# Design review: a minibinder against an Eimeriorina ubiquitin-like domain-containing protein

The target was a ubiquitin-like domain-containing protein from Eimeriorina, possibly a single domain of it.

Target sequence: MATDSSSGLSLPPKNGELREKEDAALQGDDLRLTVTLADREPVQIEVKSSTEVGYVKLLLAERLGVEAWRLRLFYHNDGKEVTLIDPMSLCDFKGIRPPTAELQAQVL

Starting binder sequence: SRKVEKLKKFLEEVLEKYGPELALEDAEAMKEFVEVNDLPEEDTKELNKFLAEKWKEIEKELEEEEANN

Structure prediction before any mutation:
């Protein structure tokens, strides 16, 4: 008998319970961003991996007291600098994965 | 795809709202995204075609701004 799913679930998972697990996987996981800036202490931002880059820029702009369109967010992947694009989710970028990621920010 | 349409719409909005200089920067970032992130081949082809066409439009607007000064 396979042990991985235990047929002893006398009741199969409730449909709502299974759906909740699928929804959680699709909504992304907690992701702590450490954003390094040139002349300031790094900023910690807690979001979901599914959070859009544009929203991260809004959160950072609020902390810095600047307008969000002035912010360029980027990171390094395999020795290459990659600029984040507002409409994409954080998890759309290679190497940005829960539980933590390091980003850099430049004020234009 | 849905991501492709989001990227196209975003760049068009930047060009209209913020002008061709900022749009050029975002077009460069989008090209970099396509090269780094191993998108499906269909999406890569569509975005590269869109970017090539949009690049010409951005350059035309930069030339028009210079001519009108």
């Amino acid at each position: 008998m396979a042990t991985d799913s235990s047929s002893g679930l006398s009741l199969p998972p409730k449909n709502g319970e299974l759906r909740e697990k699928e929804d959680a996987a699709l909504q992304g996981d907690d992701l702590r961003l450490t954003v390094t800036l040139a002349d300031r202490e790094p900023v910690q931002i807690e979001v979901k991996s599914s959070t859009e880059v544009g929203y991260v820029k809004l959160l950072l702009a609020e902390r810095l007291g600047v307008e969000a369109w002035r912010l360029r967010l980027f990171y390094h992947n395999d020795g290459k600098e990659v600029t984040l694009i507002d409409p994409m989710s954080l998890c759309d970028f290679k190497g940005i994965r829960p539980p933590t990621a390091e980003l850099q920010a430049q004020v234009l | 795809s849905r991501k492709v349409e989001k990227l196209k719409k975003f760049l068009e909005e930047v060009l209209e709202k913020y002008g061709p200089e900022l749009a050029l920067e975002d077009a460069e970032a989008m090209k970099e995204f396509v090269e780094v992130n191993d998108l499906p081949e269909e999406d890569t082809k569509e975005l590269n075609k869109f970017l090539a066409e949009k690049w010409k439009e951005i350059e035309k607007e930069l030339e028009e701004e210079e001519a009108n000064n």

All structures and binding changes described here were computational predictions, not experimental observations.

## Helix 2 and the target's Leu108 and Ile85

The first candidate carried E25I in the binder's helix 2, where Glu25 only grazed the target's Leu108. The mutation was predicted to strengthen binding greatly. Ile25 packed against Leu108, and the binder's Val36 gained a backbone hydrogen bond to the target's Lys94. A branched hydrocarbon probably suited the leucine better than a carboxylate did. This candidate became the template, the best design so far and the base for further mutations.

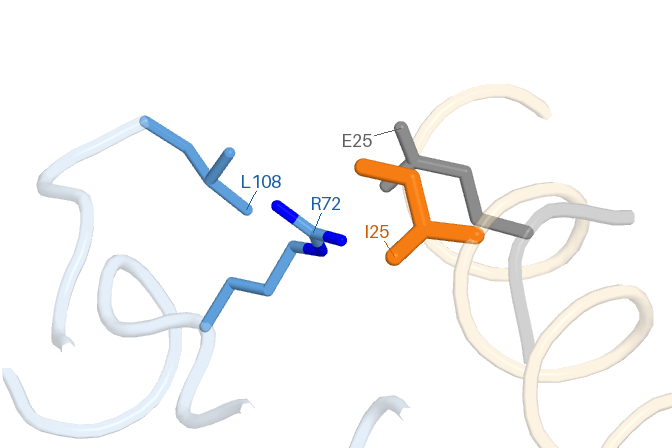
E25I, with the old side chain in gray, the new one in orange and the target's Arg72 and Leu108 in blue. Only one of the repeated predictions is pictured each time, with dashes for its possible hydrogen bonds; some don't hold up in repeat predictions, and the text doesn't count them.

K3R/L7Q/E32P spanned two helices. In helix 1, Lys3 had touched the target's Met88 and formed a salt bridge with its Asp92, while Leu7 lay against its Ile85 and Met88. In helix 2, Glu32 had hydrogen-bonded to the backbone of the target's Thr83. The modelled interaction got much weaker, and the binder could not be placed reliably. Proline may have disrupted the helix, and glutamine may have spoiled a nonpolar contact, but neither was tested alone.

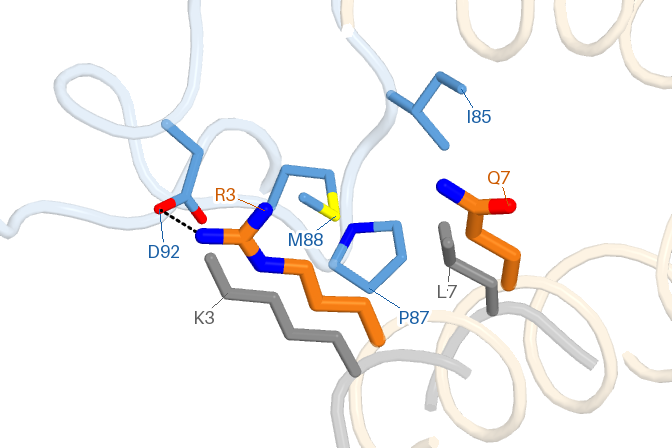
L7Q and K3R beside the target's Ile85, Pro87, Met88 and Asp92.

M30I/K45E/E63K changed Met30 in helix 2, which brushed the target's Ile85, and two helix 3 residues with no lasting target contact. The combination was predicted to improve binding and became the template. Ile30 settled against Ile85, while Glu45 and Lys63 stayed out of the interface. Closer nonpolar packing was a plausible cause, although the charge swaps could also have contributed.

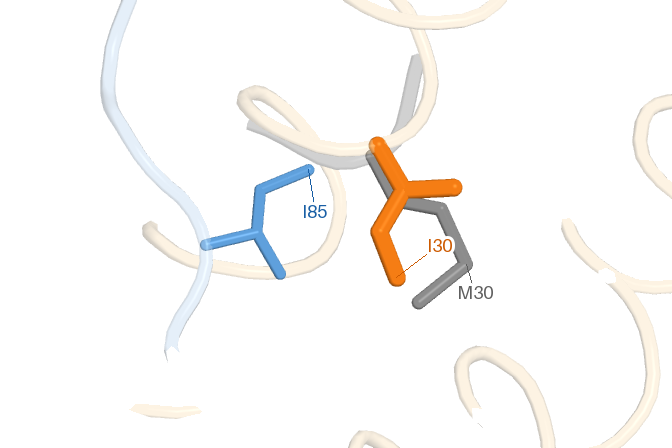
M30I next to the target's Ile85.

I30W then replaced that isoleucine, which rested on the target's Ile85, with tryptophan. This was predicted to impair binding severely. Trp30 still touched Ile85, and the binder's Glu32 gained a hydrogen bond to the target's Thr83, so the contacts did not explain the loss. The indole may have been too bulky for the site.

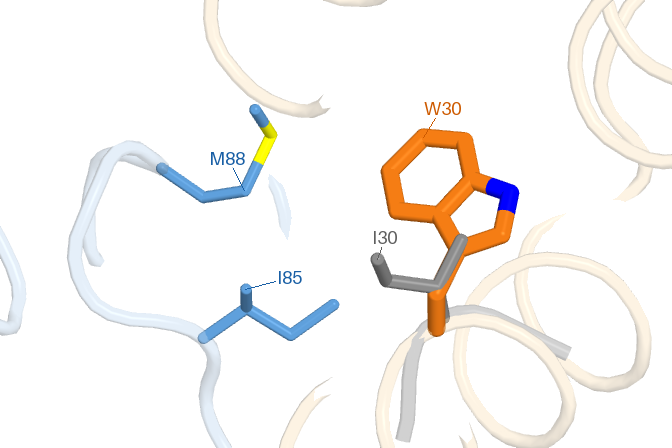
I30W with the target's Ile85 and Met88.

## Helices 1 and 2 along the target's Met88 to Lys94

E5R reversed the charge of a helix 1 residue that made no consistent contact with the target. Predicted binding was essentially unchanged, and the template was kept. Arg5 found no partner either, which probably explained why its charge mattered little.

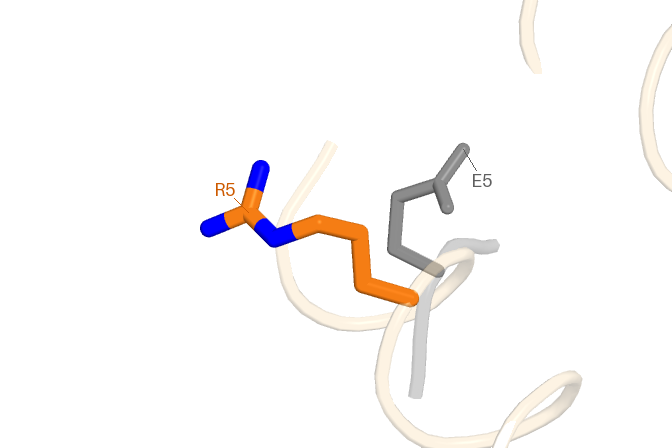
E5R, with no target residue near enough to be drawn.

K3H/I25E/I30M altered Lys3, the salt-bridge partner of the target's Asp92, and reverted the isoleucines that lay on its Leu108 and Ile85. The modelled interaction became far weaker. His3 touched Met88 but formed no salt bridge, and Glu25 hardly reached Leu108. Met30 still met Ile85, though the binder's Phe33 no longer did. Undoing E25I probably accounted for part of the loss, given that mutation's earlier effect alone.

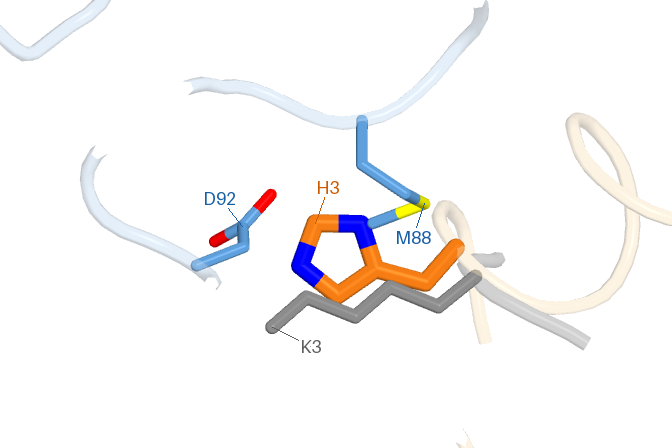
K3H near the target's Met88 and Asp92.

I25E/V36S/N37Q changed Ile25, on the target's Leu108, along with two residues where helix 2 ran into a loop. Val36 had made a backbone hydrogen bond to the target's Lys94, and Asn37 had lightly touched its Asp92 and Lys94. The set was predicted to weaken binding sharply. Gln37 lay against the target's Phe93 and Lys94 and bonded to the latter's backbone, but Glu25 and Ser36 made only glancing contacts. The binder's Tyr18 and Leu22 also left the target's Trp69. The lost nonpolar packing seemed to outweigh the gains, which included new contacts by the binder's Lys3 and Glu32.

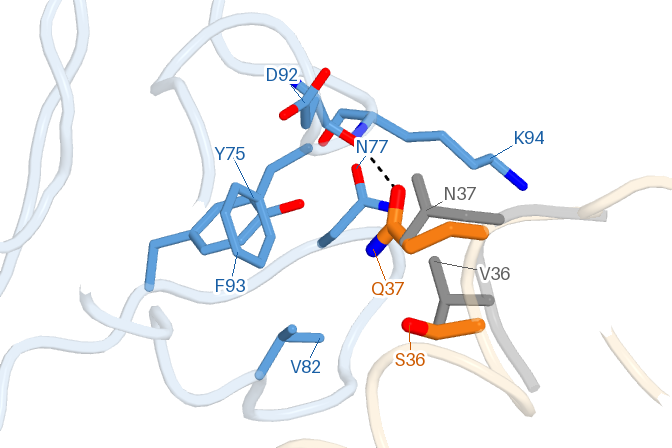
N37Q and V36S among the target's Val82, Asp92, Phe93 and Lys94.

F33V shortened a helix 2 residue whose ring spanned the target's Ile85, Met88, Asp92 and Phe93. The modelled interaction got weaker. Val33 reached only Met88 and Phe93, and the binder's Val36 lost its hydrogen bond. Valine was probably too small to cover the patch, and new packing by the binder's Leu7 and Asp26 did not make up for it.

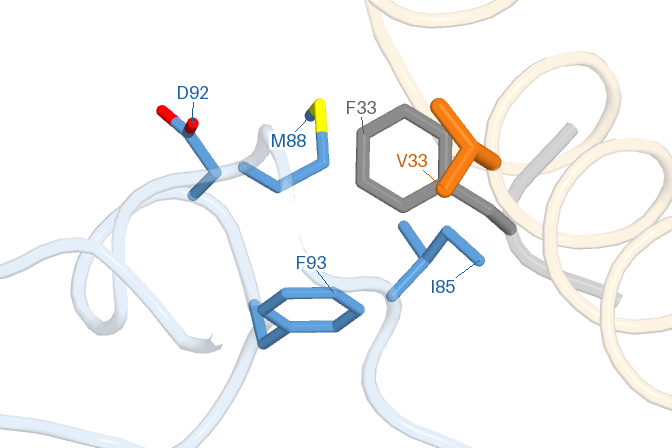
F33V facing the target's Ile85, Met88, Asp92 and Phe93.

## The target's Val82 strand and nearby loops

E32L replaced a helix 2 glutamate that, in this template, leaned on the target's Val82. It was predicted to strengthen binding and was carried forward into the template. Leu32 packed against the same valine, so the gain came without a new partner. It could have reflected either a more hydrophobic contact or the removal of a negative charge near the target's Glu81.

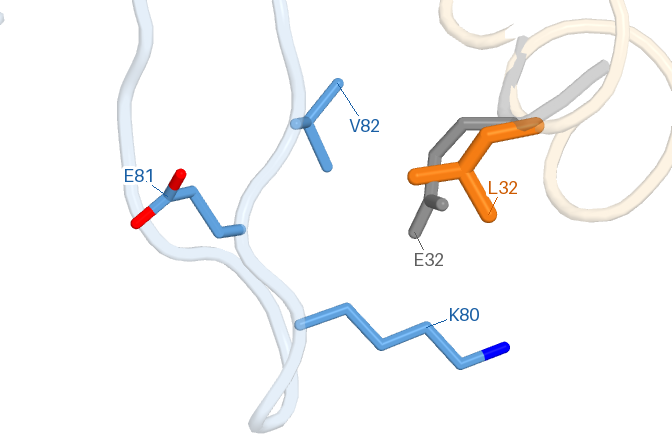
E32L alongside the target's Lys80, Glu81 and Val82.

In F10N/Y18M/I30W, two aromatic residues of helix 1 changed together with Ile30. Phe10 had covered the target's Ile85, Asp86 and Pro87, Tyr18 its Trp69, and Ile30 its Ile85. The mutations were predicted to impair binding heavily, and no dependable bound arrangement emerged. I30W had been very damaging alone and may have been enough to cause this, leaving the cost of the other two unknown.

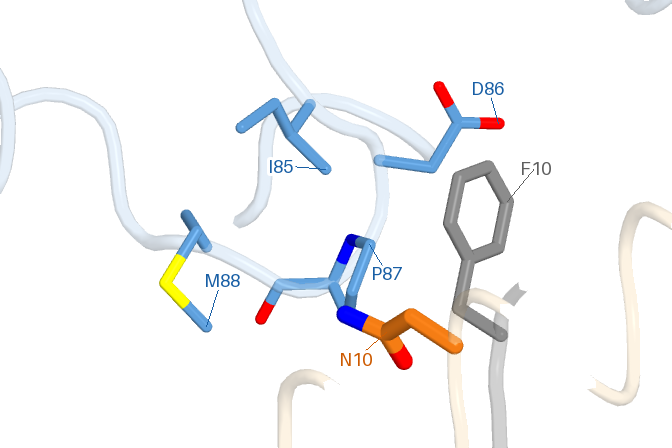
F10N, overlaid on the template's pose, with the target's Ile85, Asp86, Pro87 and Met88.

D38K reversed a charge in the loop after helix 2. Asp38 had no persistent target contact in the template, although it had formed a salt bridge with the target's Lys94 in the starting design. The modelled interaction got much weaker, and the binder's position became uncertain. The template's contacts did not account for this, but repulsion between the new lysine and Lys94 was one possibility.

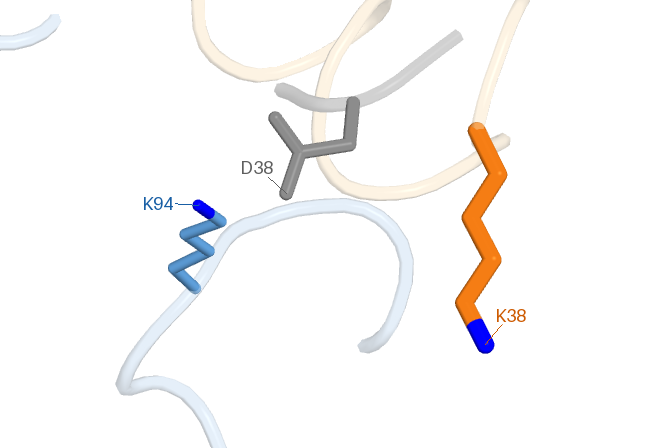
D38K, superimposed on the template's pose, with the target's Lys94.

F10H put a smaller, more polar ring in place of the phenylalanine over the target's Ile85, Asp86 and Pro87. The modelled interaction stayed about as strong, and the template retained Phe10. His10 kept Asp86 and Pro87 but lost Ile85, suggesting that a flat ring against this loop was sufficient.

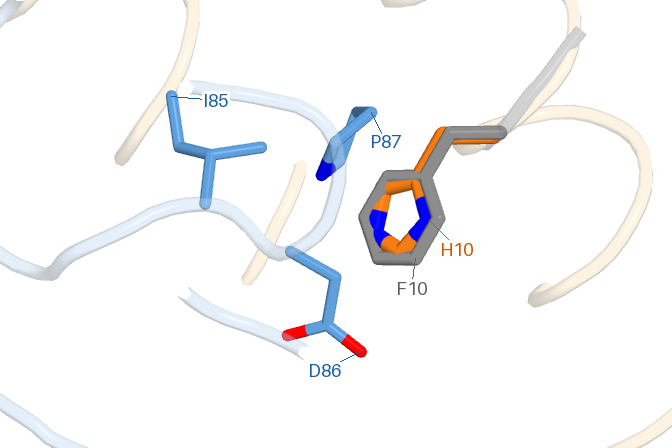
F10H by the target's Ile85, Asp86 and Pro87.

K3Y/K6I/L7V changed three helix 1 residues that all touched the target's Met88. Lys3 and Lys6 had also formed salt bridges with its Asp92 and Glu52, respectively, and Leu7 had reached its Ile85. This candidate was predicted to weaken binding greatly. Tyr3 stayed on Met88, Ile6 met the target's Pro87, and Val7 only skimmed Met88. The missing salt bridges and reduced packing were likely causes, though their shares could not be separated.

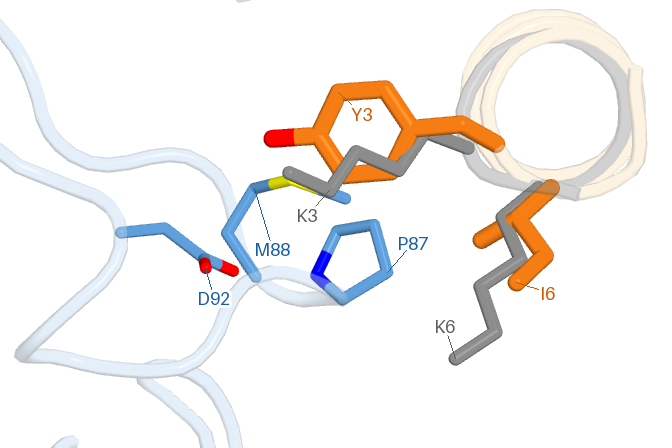
K3Y and K6I, with the old binder laid onto the new pose, near the target's Pro87, Met88 and Asp92.

L32Q exchanged the leucine on the target's Val82 for a neutral polar residue. Predicted binding held roughly level, so Leu32 remained in the template. Gln32 still lay against Val82 and added hydrogen bonds to the backbone of the target's Glu81 and Thr83. Since glutamine matched leucine, the earlier gain probably owed more to removing the charge than to hydrophobicity, although the new bonds may have compensated for poorer packing.

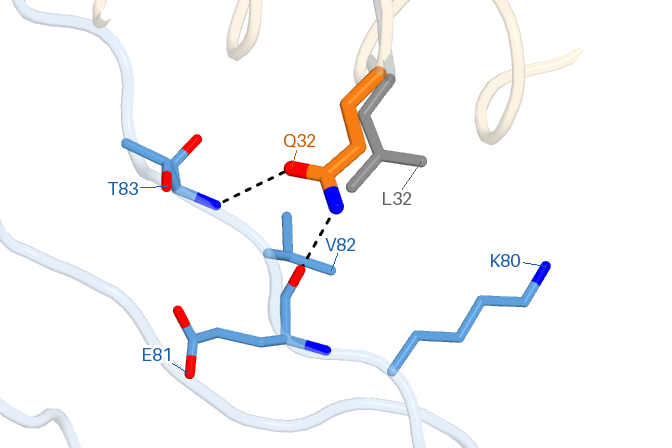
L32Q with the target's Lys80, Glu81, Val82 and Thr83.

## The target's Trp69 and the surface around Met88

Y18V trimmed the helix 1 tyrosine that rested against the target's Trp69. The mutation was predicted to impair binding. Val18 still touched Trp69, but the binder's Leu22 lost its contact there. The larger tyrosine may have helped hold this small nonpolar cluster together.

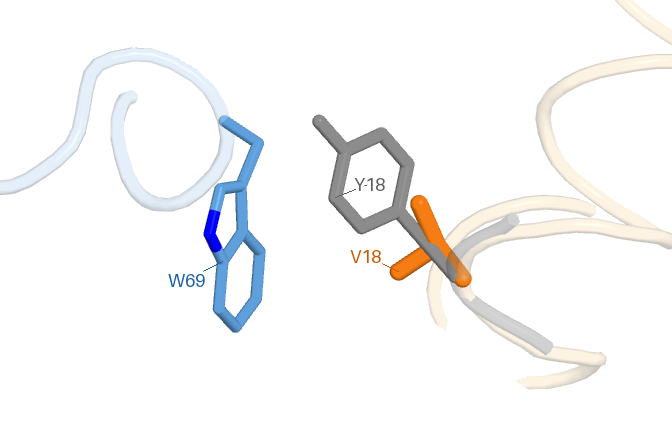
Y18V beside the target's Trp69.

L7I/F10V/V36W altered Leu7, on the target's Ile85 and Met88; Phe10, on its Ile85, Asp86 and Pro87; and Val36, with its backbone hydrogen bond to the target's Lys94. The modelled interaction grew far weaker, and the binder shifted. Ile7 and Val10 packed only against Pro87, while Trp36 spread over the target's Asn77, Val82, Phe93 and Lys94. Other contacts formed along helix 2, but the binder's Lys6 lost its salt bridge, Lys3 left Met88 and Leu22 left Trp69. Added bulk on one helix and reshaped side chains on the other may have tipped the binder out of register.

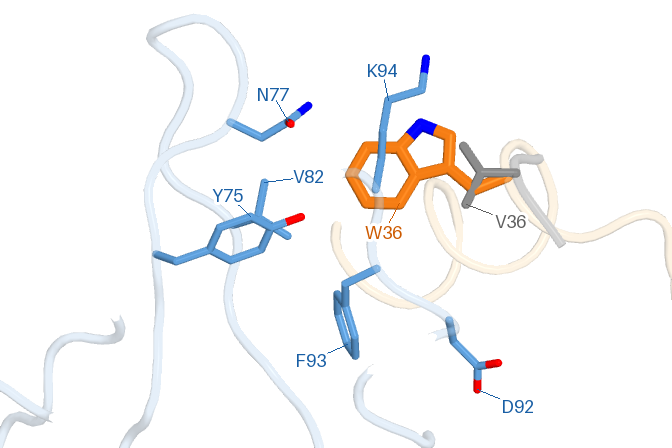
V36W, with the old binder overlaid on the new pose, among the target's Asn77, Val82, Phe93 and Lys94.

L22V/I30L/F33R lay entirely in helix 2. Leu22 had bridged the target's Trp69 and Leu108, Ile30 had touched its Ile85, and Phe33 had covered its Ile85, Met88, Asp92 and Phe93. Together the mutations were predicted to weaken binding severely. Val22 kept only Trp69, and Leu30 stayed on Ile85. Arg33 retained Met88 and Phe93 and hydrogen-bonded to the Asp92 backbone, but lost Ile85. As with F33V, the binder's Val36 lost its hydrogen bond. A charge on a largely nonpolar patch and the shorter reach of Val22 may both have contributed.

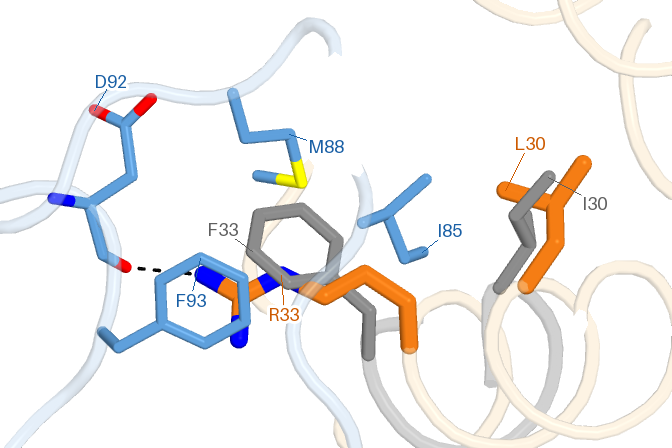
F33R and I30L facing the target's Ile85, Met88, Asp92 and Phe93.

K6F replaced the helix 1 lysine that paired with the target's Glu52 and lay along its Met88. The modelled interaction got much weaker, with no trustworthy placement of the binder. Loss of the salt bridge was the likely reason, consistent with the candidate containing K6I, though the rigid ring may also have fitted poorly.

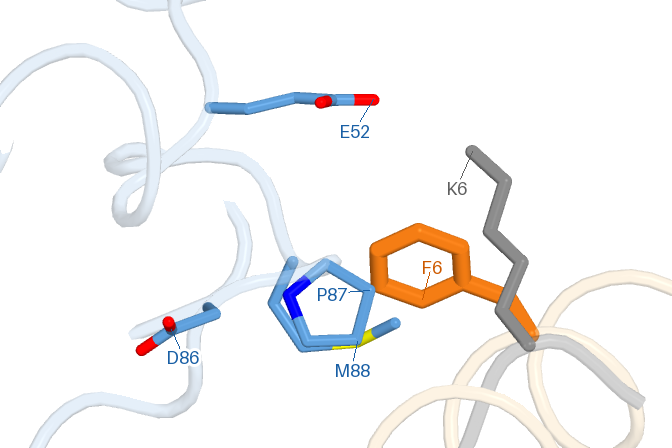
K6F, laid onto the template's pose, with the target's Glu52, Asp86, Pro87 and Met88.

## The interface as a whole

The best design was E25I/M30I/E32L/K45E/E63K. It was predicted to bind far more strongly than the starting binder, and its interface was modelled with confidence.

Final binder sequence: SRKVEKLKKFLEEVLEKYGPELALIDAEAIKLFVEVNDLPEEDTEELNKFLAEKWKEIEKELKEEEANN

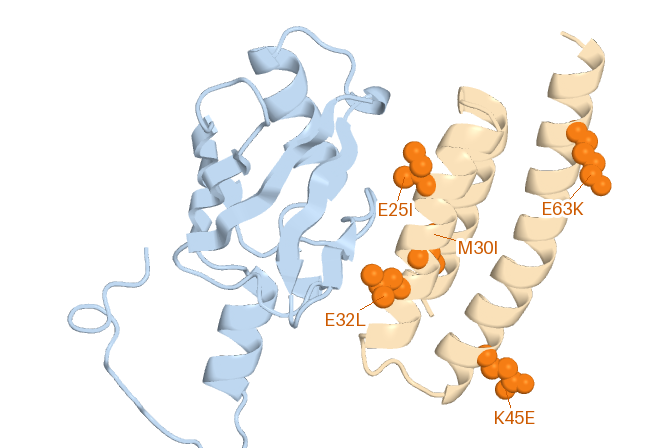
The final complex, with the target in pale blue, the binder in pale orange and side chains that differ from the start as orange spheres.

The predictions favored a nonpolar center over the target's Ile85, Met88 and Phe93, built from the binder's Leu7, Ala29, Ile30 and Phe33. Position 33 did best with a large aromatic side chain, and position 30 with a medium aliphatic one. Position 10 accepted either phenylalanine or histidine against the target's Asp86 and Pro87. The binder's Tyr18, Leu22 and Ile25 covered a second patch at the target's Trp69 and Leu108, where a hydrophobic residue at position 25 gave the largest predicted gain.

Around these patches, the predictions favored lysines at binder positions 3 and 6, opposite the target's Asp92 and Glu52, although only Lys6 was tested alone. They also favored an uncharged residue at position 32 against the target's Val82, and keeping the binder's Val36 and Asp38 near its Lys94.

The clearest things to avoid in the binder were glutamate at 25 or 32, tryptophan at 30, valine at 18 or 33, phenylalanine at 6 and lysine at 38. Proline at 32, arginine at 33 and serine or tryptophan at 36 were also suspect, but appeared only alongside other mutations.